User: A phenylalanine sits on a helix of the Bacillus flagellar assembly protein FliW, amid hydrophobic side chains and charged loops. I have a 72-residue minibinder for that site.

The target is: MMKLVTKYHGKIEIEQSEVIHFPKGIPAFEEEQEFILLQLTDEKIYYILQSVKTPDLGFVVTDPFLFFKDYDFQLDESTVKALDLKSPTDVKILTIVSVRDPFSNSTANLQAPIVINANKNRAKQVVLNVENYHTKHRLFNEIPVGSEG

The starting binder is: SDEWRITREFMEKANLELFKQKFSEKYGLPPLTADEVKEEIRRRGRDRMLELFEDLLKNGNKGFDRLMDLLQ

In silico complex, binder last:
């Protein structure tokens, strides 16, 4: 057991085996190489990807396939090798959520999914070169009176 | 190659495979085919199957289906 200080979950105890390693960090946070997933809601839909060493650093994340039926991308071979992916059962996908007020305006970064080997707890944020994927896709589509697009 | 093309279908297949593995482990059986899983579920009854699905899909498909129902 190890003790962790976090901004939103306070002081918590975690198992070392729960730590997810980002060998190259996250873009713009390359020195942050250890994170843990903390449940944000009882529904287990939203999580915080919490830095182990930096209490104020965490990203709200979700499974993009809960919101975007047609999300579709190819993992390049370098990522498959870097994460030691050997079976589809290794794969977990998360995207960073930009939380807005009201929450119904929140967006997901479909351009840069976080790819996790869930069996080895190694991860990488991958930047996609797909024309239709951007950093801000609305999680909730209301019937538009002036669609934001 | 399309081997690592990540889609909703890819993830659902992965979760189904994980379900089959955990089903075999929970009941002390060798790894089962999809048809054998269906037959074991039929033999064990609907209520026990739902309990197993909840146990096995807690972090994945169950949460996904529930959210999609709420977002209709």
């Amino acid at each position: 057991m190890m003790k962790l200080v976090t901004k939103y979950h306070g002081k918590i105890e975690i198992e070392q085996s729960e730590v997810i390693h980002f060998p190259k960090g996250i873009p713009a946070f390359e020195e942050e190489q250890e994170f843990i997933l903390l449940q944000l809601t009882d529904e287990k839909i939203y999580y915080i990807l919490q830095s182990v060493k930096t209490p104020d650093l965490g990203f709200v994340v979700t499974d993009p396939f809960l919101f975007f039926k047609d999300y579709d991308f190819q993992l390049d071979e370098s990522t498959v090798k870097a994460l030691d992916l050997k079976s589809p059962t290794d794969v977990k996908i998360l995207t960073i959520v930009s939380v807005r007020d009201p929450f119904s305006n929140s967006t997901a970064n479909l351009q840069a999914p976080i790819v996790i080997n869930a069996n080895k707890n190694r991860a990488k944020q991958v930047v996609l070169n797909v024309e239709n994927y951007h950093t801000k896709h609305r999680l909730f589509n209301e019937i538009p009176v002036g669609s934001e697009g | 190659s399309d081997e690592w093309r990540i889609t909703r279908e890819f993830m659902e297949k992965a979760n189904l495979e994980l379900f089959k593995q955990k089903f075999s482990e929970k009941y002390g059986l060798p790894p089962l085919t999809a048809d054998e899983v269906k037959e074991e579920i039929r033999r064990r009854g609907r209520d026990r199957m739902l309990e197993l699905f909840e146990d096995l899909l807690k972090n994945g498909n169950k949460g996904f289906d529930r959210l999609m129902d709420l977002l209709q």

How do they meet?

Model: That phenylalanine, target F65, touches binder I6, R8 and M11, while the binder's opening loop runs along target D72 to L75. Every structure and effect on binding here comes from computation, not experiment.

User: Consider W to L at position 4 with M to F at 11. Does that raise, lower or preserve binding?

Model: It lowers predicted binding sharply. Binder W4 lies against target V80, V91 and L85 to S87, and first-helix M11 against F65 and V91. The candidate has no reliable placement. Leucine may underfill the tryptophan's space, or phenylalanine may crowd its neighbours.

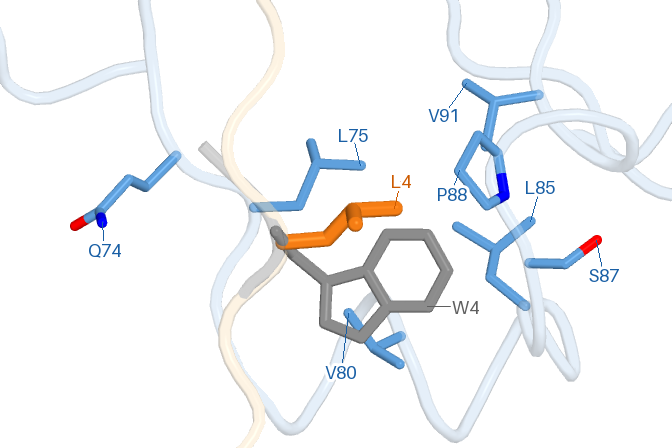
W to L at 4 near target V80 and V91, with the old side chain gray, the new orange and target residues blue. Throughout, dashed lines are the polar contacts of just the one model drawn; the text counts only contacts that most of the models share.

User: Would I regret ordering T to S at 7 with N to S at 61?

Model: No, predicted binding improves, making this the parent for further replacements. Loop residue T7 rests on target D72, whereas serine only grazes it; position 61 makes no lasting contact either way. Binder R8 gains a hydrogen bond to target F65's backbone, and binder E54 and D55 gain contacts with target K44, which may explain the improvement.

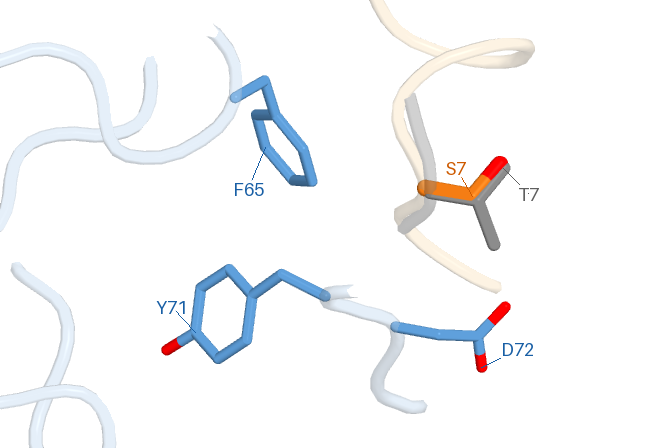
T to S at 7 beside target F65, Y71 and D72.

User: Can you tell me whether R to E at 5 with E to Q at 54 improves or worsens binding?

Model: It worsens the prediction greatly, leaving no dependable arrangement. Binder R5 forms a salt bridge with target D72, as third-helix E54 does with target K44. Reversing one charge and removing the other plausibly spoils both.

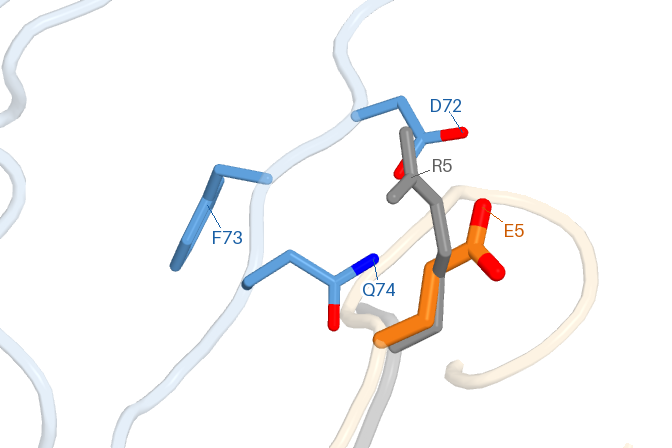
R to E at 5 near target D72 and Q74.

User: Consider S to L at 7 with L to W at 57. Does binding rise, fall or hold?

Model: Predicted binding falls steeply, and docking becomes uncertain. Binder S7 only brushes the target and third-helix L57 has no steady partner, so lost contacts explain little. Added bulk may be responsible.

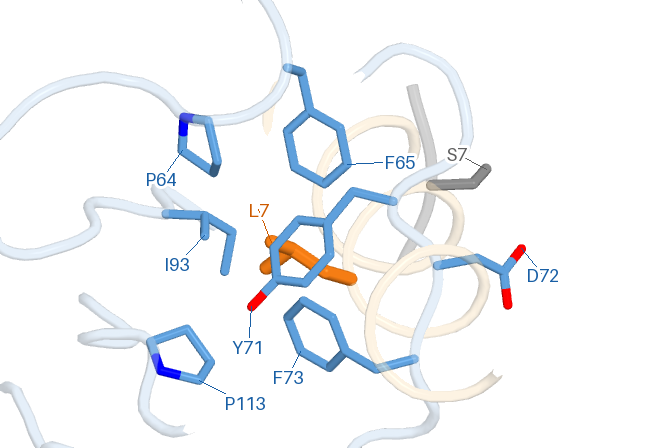
S to L at 7, overlaid on the parent's pose near target F65 and Y71.

User: Is I to M at 6 with R to S at 8 something I'd regret?

Model: Probably; modelled binding is much worse, with no settled position. Binder I6 nestles among target F65, F73, L75 and I93, while first-helix R8 lies against F65 and K69. Either replacement could disturb that patch.

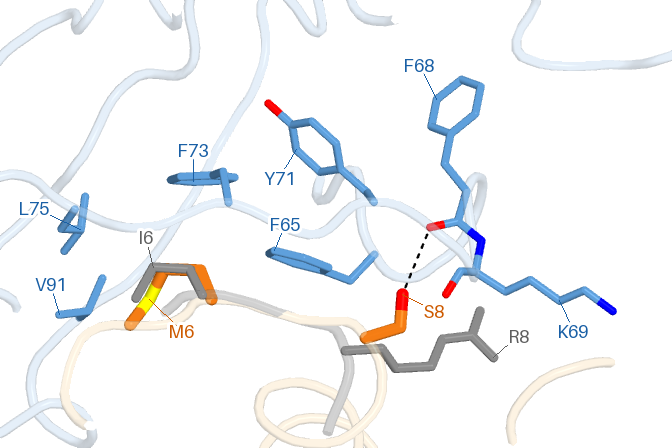
I to M at 6 and R to S at 8 near target F65, K69 and F73.

User: Does I to P at 6 with D to N at 55 improve or worsen binding?

Model: It worsens predicted binding severely, and no convincing complex emerges. Binder I6 pairs backbone to backbone with target F73, which proline, lacking an amide hydrogen, may prevent. Asparagine also removes the charge binder D55 offers target K44.

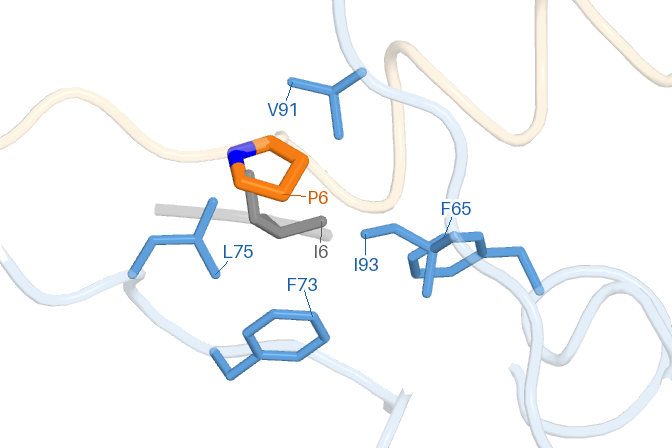
I to P at 6 among target F73, L75 and I93.

User: Consider W to F at 4 with R to F at 8. Is binding raised, lowered or preserved?

Model: Greatly lowered in the prediction, with no trustworthy placement. A smaller ring may cover less of the patch around target V80, and phenylalanine's side chain cannot reproduce binder R8's hydrogen bond to target F65.

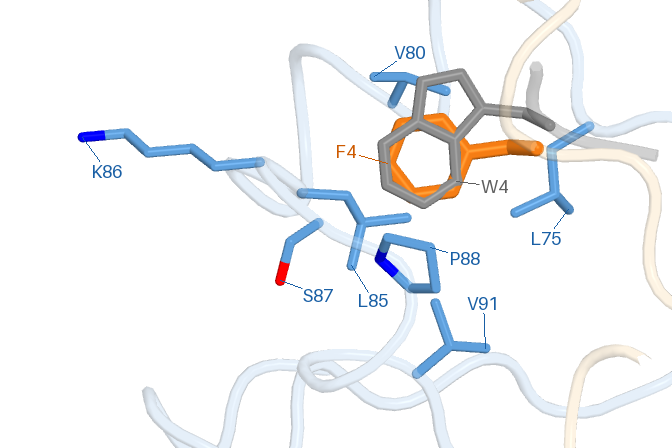
W to F at 4 near target V80, L85 and V91.

User: Would I regret L to M at 57 with K to R at 58?

Model: Not really; predicted binding is about unchanged, and the parent stays. Neither third-helix residue steadily touches the target beforehand. Binder R58's backbone gains a hydrogen bond to target Y47, while binder E54 and D55 lose their salt bridges to target K44, perhaps an even trade.

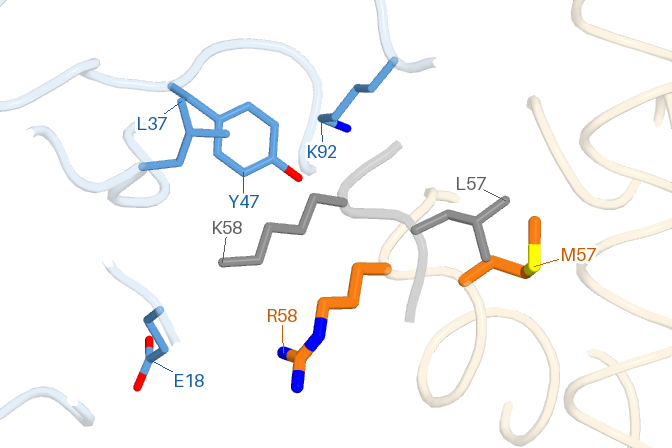
K to R at 58 and L to M at 57, with target Y47 and K92.

User: Can you tell me whether R to F at 8 with K to E at 58 helps or hurts?

Model: It hurts computed binding badly, leaving the pose unresolved. Binder K58 has no regular contact to lose, so suspicion falls on replacing R8 against target F65 and K69, though phenylalanine there is not tested alone.

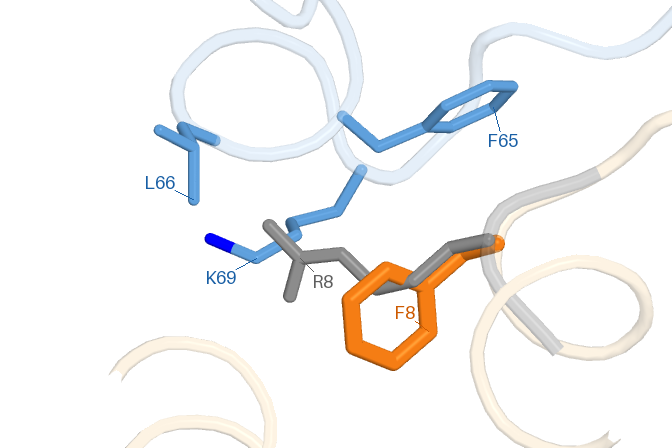
R to F at 8 beside target F65, L66 and K69.

User: Consider I to M at 6 with R to P at 8. Does it raise, lower or preserve binding?

Model: It raises predicted binding, and becomes the parent. Binder M6 keeps the backbone pairing and touches target F73, L75 and I93, but no longer F65. Binder P8 rests on target F65 and K69 without arginine's hydrogen bond. Target K44 trades binder E54 and D55 for fourth-helix D69, and binder D65 hydrogen-bonds to target Y47. Only position 8 separates this from the methionine and serine candidate, so proline makes that difference, perhaps by stiffening the helix's start.

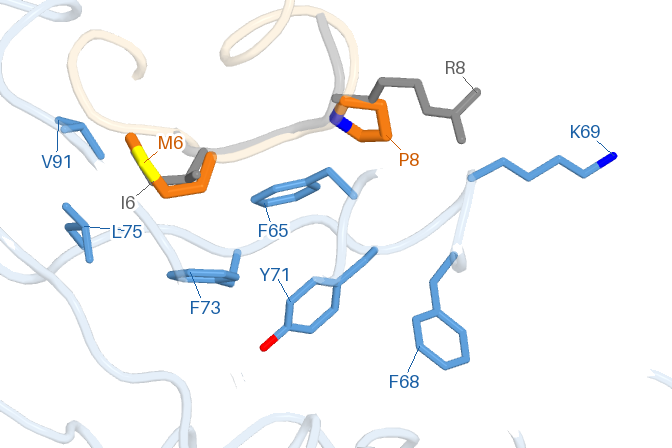
I to M at 6 and R to P at 8 near target F65, K69 and F73.

User: Would I regret ordering K to G at 62 with R to M at 66?

Model: No, expected binding improves, and this becomes the parent. Loop position 62 skims target L66 either way. Binder M66 gives up arginine's hydrogen bond to target D42's backbone and lies against E43 as well as K44. Removing positive charge near that lysine may help, though glycine could contribute.

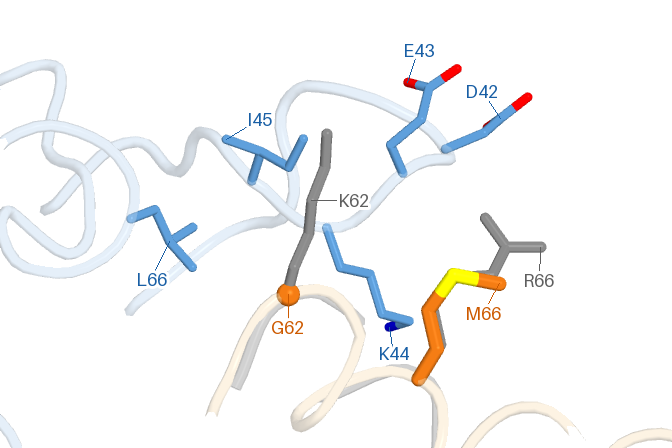
R to M at 66 and K to G at 62, with target E43, K44 and L66.

User: Does S to N at 1 with G to N at 63 improve or worsen binding?

Model: It worsens the prediction markedly, with no clear docking. Binder S1 bonds to target Q74 through its backbone, which asparagine also has, and G63 has no steady contact. Contacts don't explain this, though the loop may need glycine's flexibility.

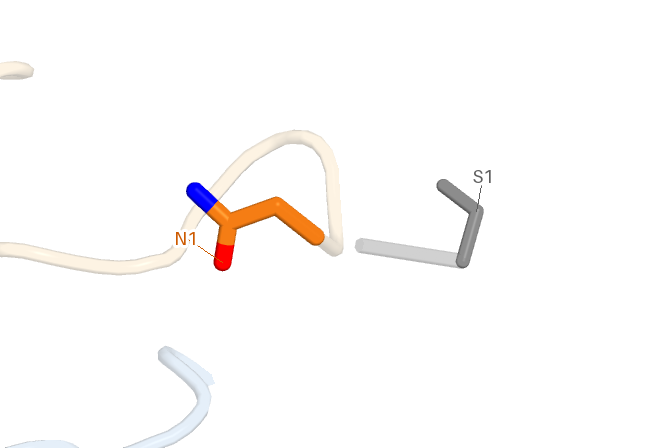
S to N at 1, overlaid on the parent's pose.

User: Consider S to N at 1 with L to M at 29. Does binding rise, fall or hold?

Model: Predicted binding falls a long way. Binder N1 retains the bond to target Q74, and loop position 29 still has no stable partner. Binder D69 loses its salt bridge to target K44, with no obvious link to either replacement.

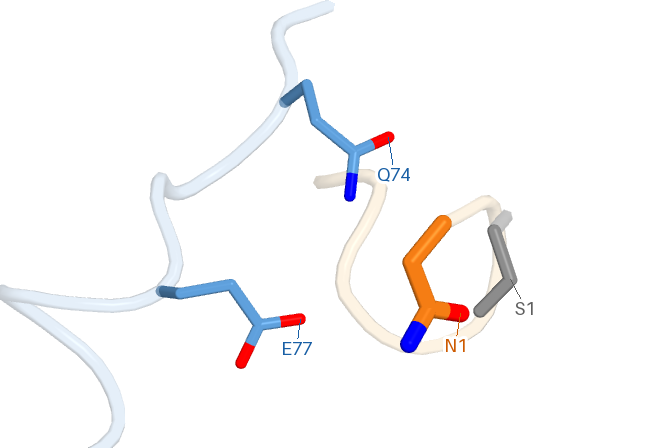
S to N at 1 near target Q74 and E77.

User: Is E to K at 3 with L to F at 56 an order I'd regret?

Model: Not really; modelled binding hardly moves, so the parent stays. Neither original residue holds the target steadily, and binder K3 merely grazes target K86.

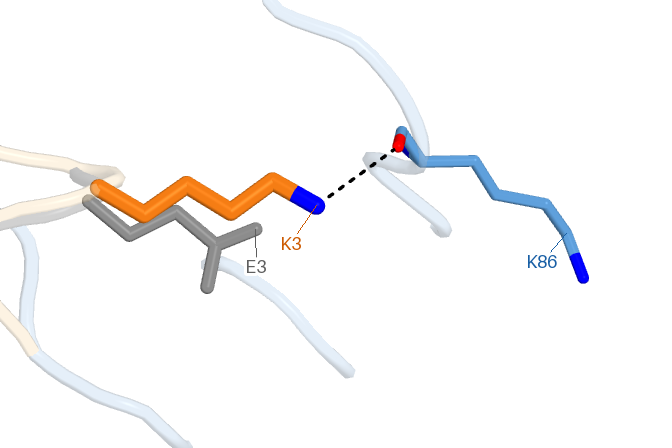
E to K at 3 beside target K86.

User: Can you tell me whether F to V at 10 with M to Y at 66 improves or worsens binding?

Model: It worsens predicted binding greatly, without a credible pose. First-helix F10 covers target P88 and V91, which valine may not reach, and tyrosine may fit poorly against target E43 and K44.

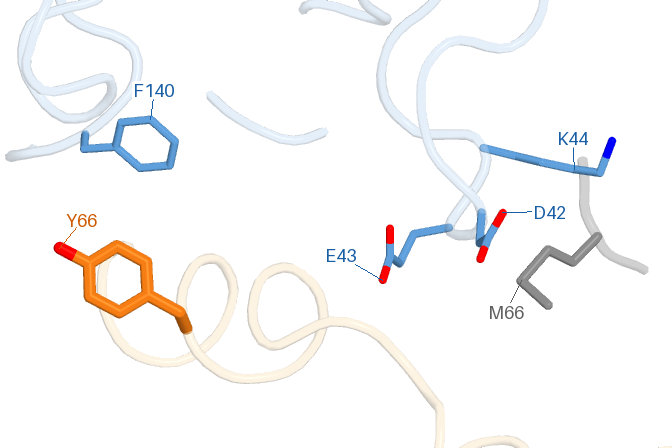
M to Y at 66, overlaid on the parent's pose near target E43 and K44.

User: Consider D to E at 65 with D to W at 69. Is binding raised, lowered or preserved?

Model: Sharply lowered in the model, and the binder shifts. Both aspartates contact target K44, and binder D65 also bonds to target Y47 and pairs with K92. Neither replacement keeps a steady contact, suggesting these lysines suit short acidic side chains.

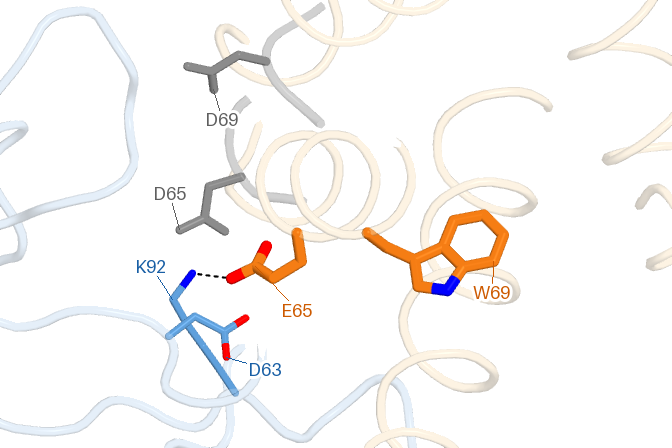
D to E at 65 and D to W at 69 with target D63 and K92, the parent overlaid on the new pose.

User: Would I regret S to W at 7 with M to H at 66?

Model: Probably; predicted binding is far weaker and the placement doubtful. Tryptophan may crowd target F65, Y71 and D72, which serine just brushes. Histidine may follow target E43 and K44 less well than flexible methionine.

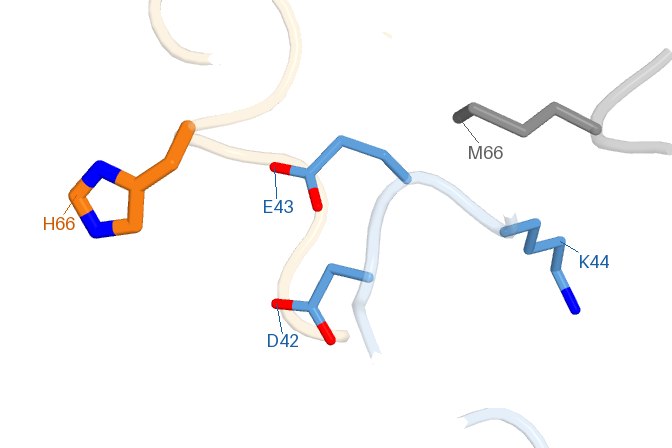
M to H at 66, overlaid on the parent's pose near target D42, E43 and K44.

User: Does A to N at 14 with L to A at 18 improve or worsen binding?

Model: It worsens computed binding severely. In the first helix, A14 touches target P88 and L18 touches target T89. Asparagine instead bonds to T89's backbone, while alanine at 18 loses contact. The binder shifts, loosening its packing on target F65, D72 and V91, which probably outweighs the new contacts.

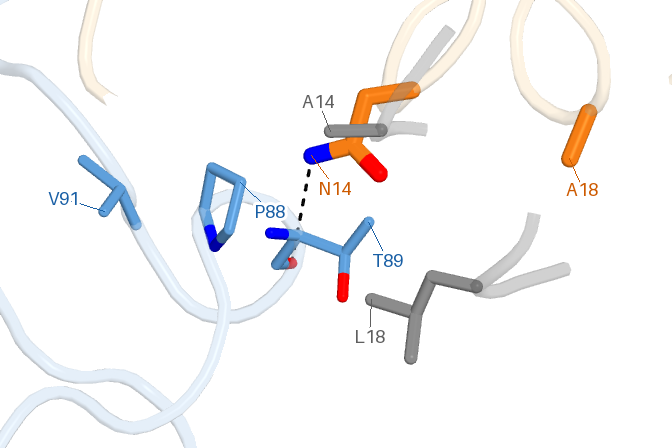
A to N at 14 and L to A at 18 near target P88 and T89.

User: Which design is best overall?

Model: The candidate that adds G62 and M66 to the inherited M6, S7, P8 and S61. It is predicted to bind far better than the start, with a confidently modelled interface.

Its sequence is: SDEWRMSPEFMEKANLELFKQKFSEKYGLPPLTADEVKEEIRRRGRDRMLELFEDLLKNGSGGFDMLMDLLQ

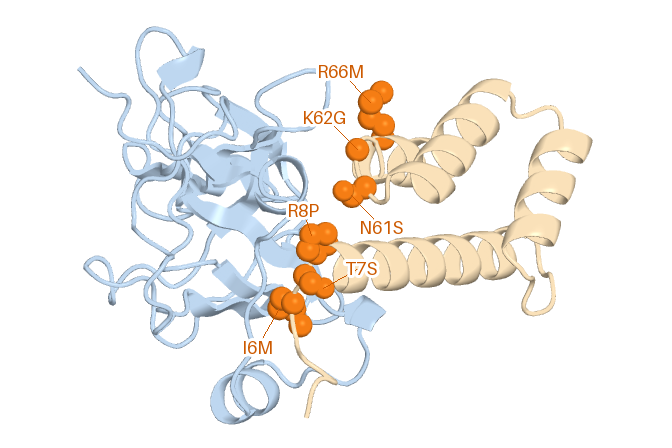
The final complex, with the target pale blue, the binder pale orange and changed side chains as orange spheres.

User: What does this target want from a binder?

Model: The predictions favor a loop whose backbone pairs with target F73 and L75, carrying tryptophan at 4, a positive residue at 5 for target D72, and a flexible hydrophobic one at 6. Small S7 and rigid P8 lead into nonpolar F10, M11, A14 and L18, which cover target F65, P88, T89 and V91. On the fourth helix, they favor short acids at 65 and 69 facing the target's lysines, with methionine at 66.

They disfavor bulk at binder position 7, proline at 6, rings at 66, charge reversal at 5 and smaller side chains at 4, 10 or 18. Because replacements come in pairs, most of these single-position preferences remain inferences.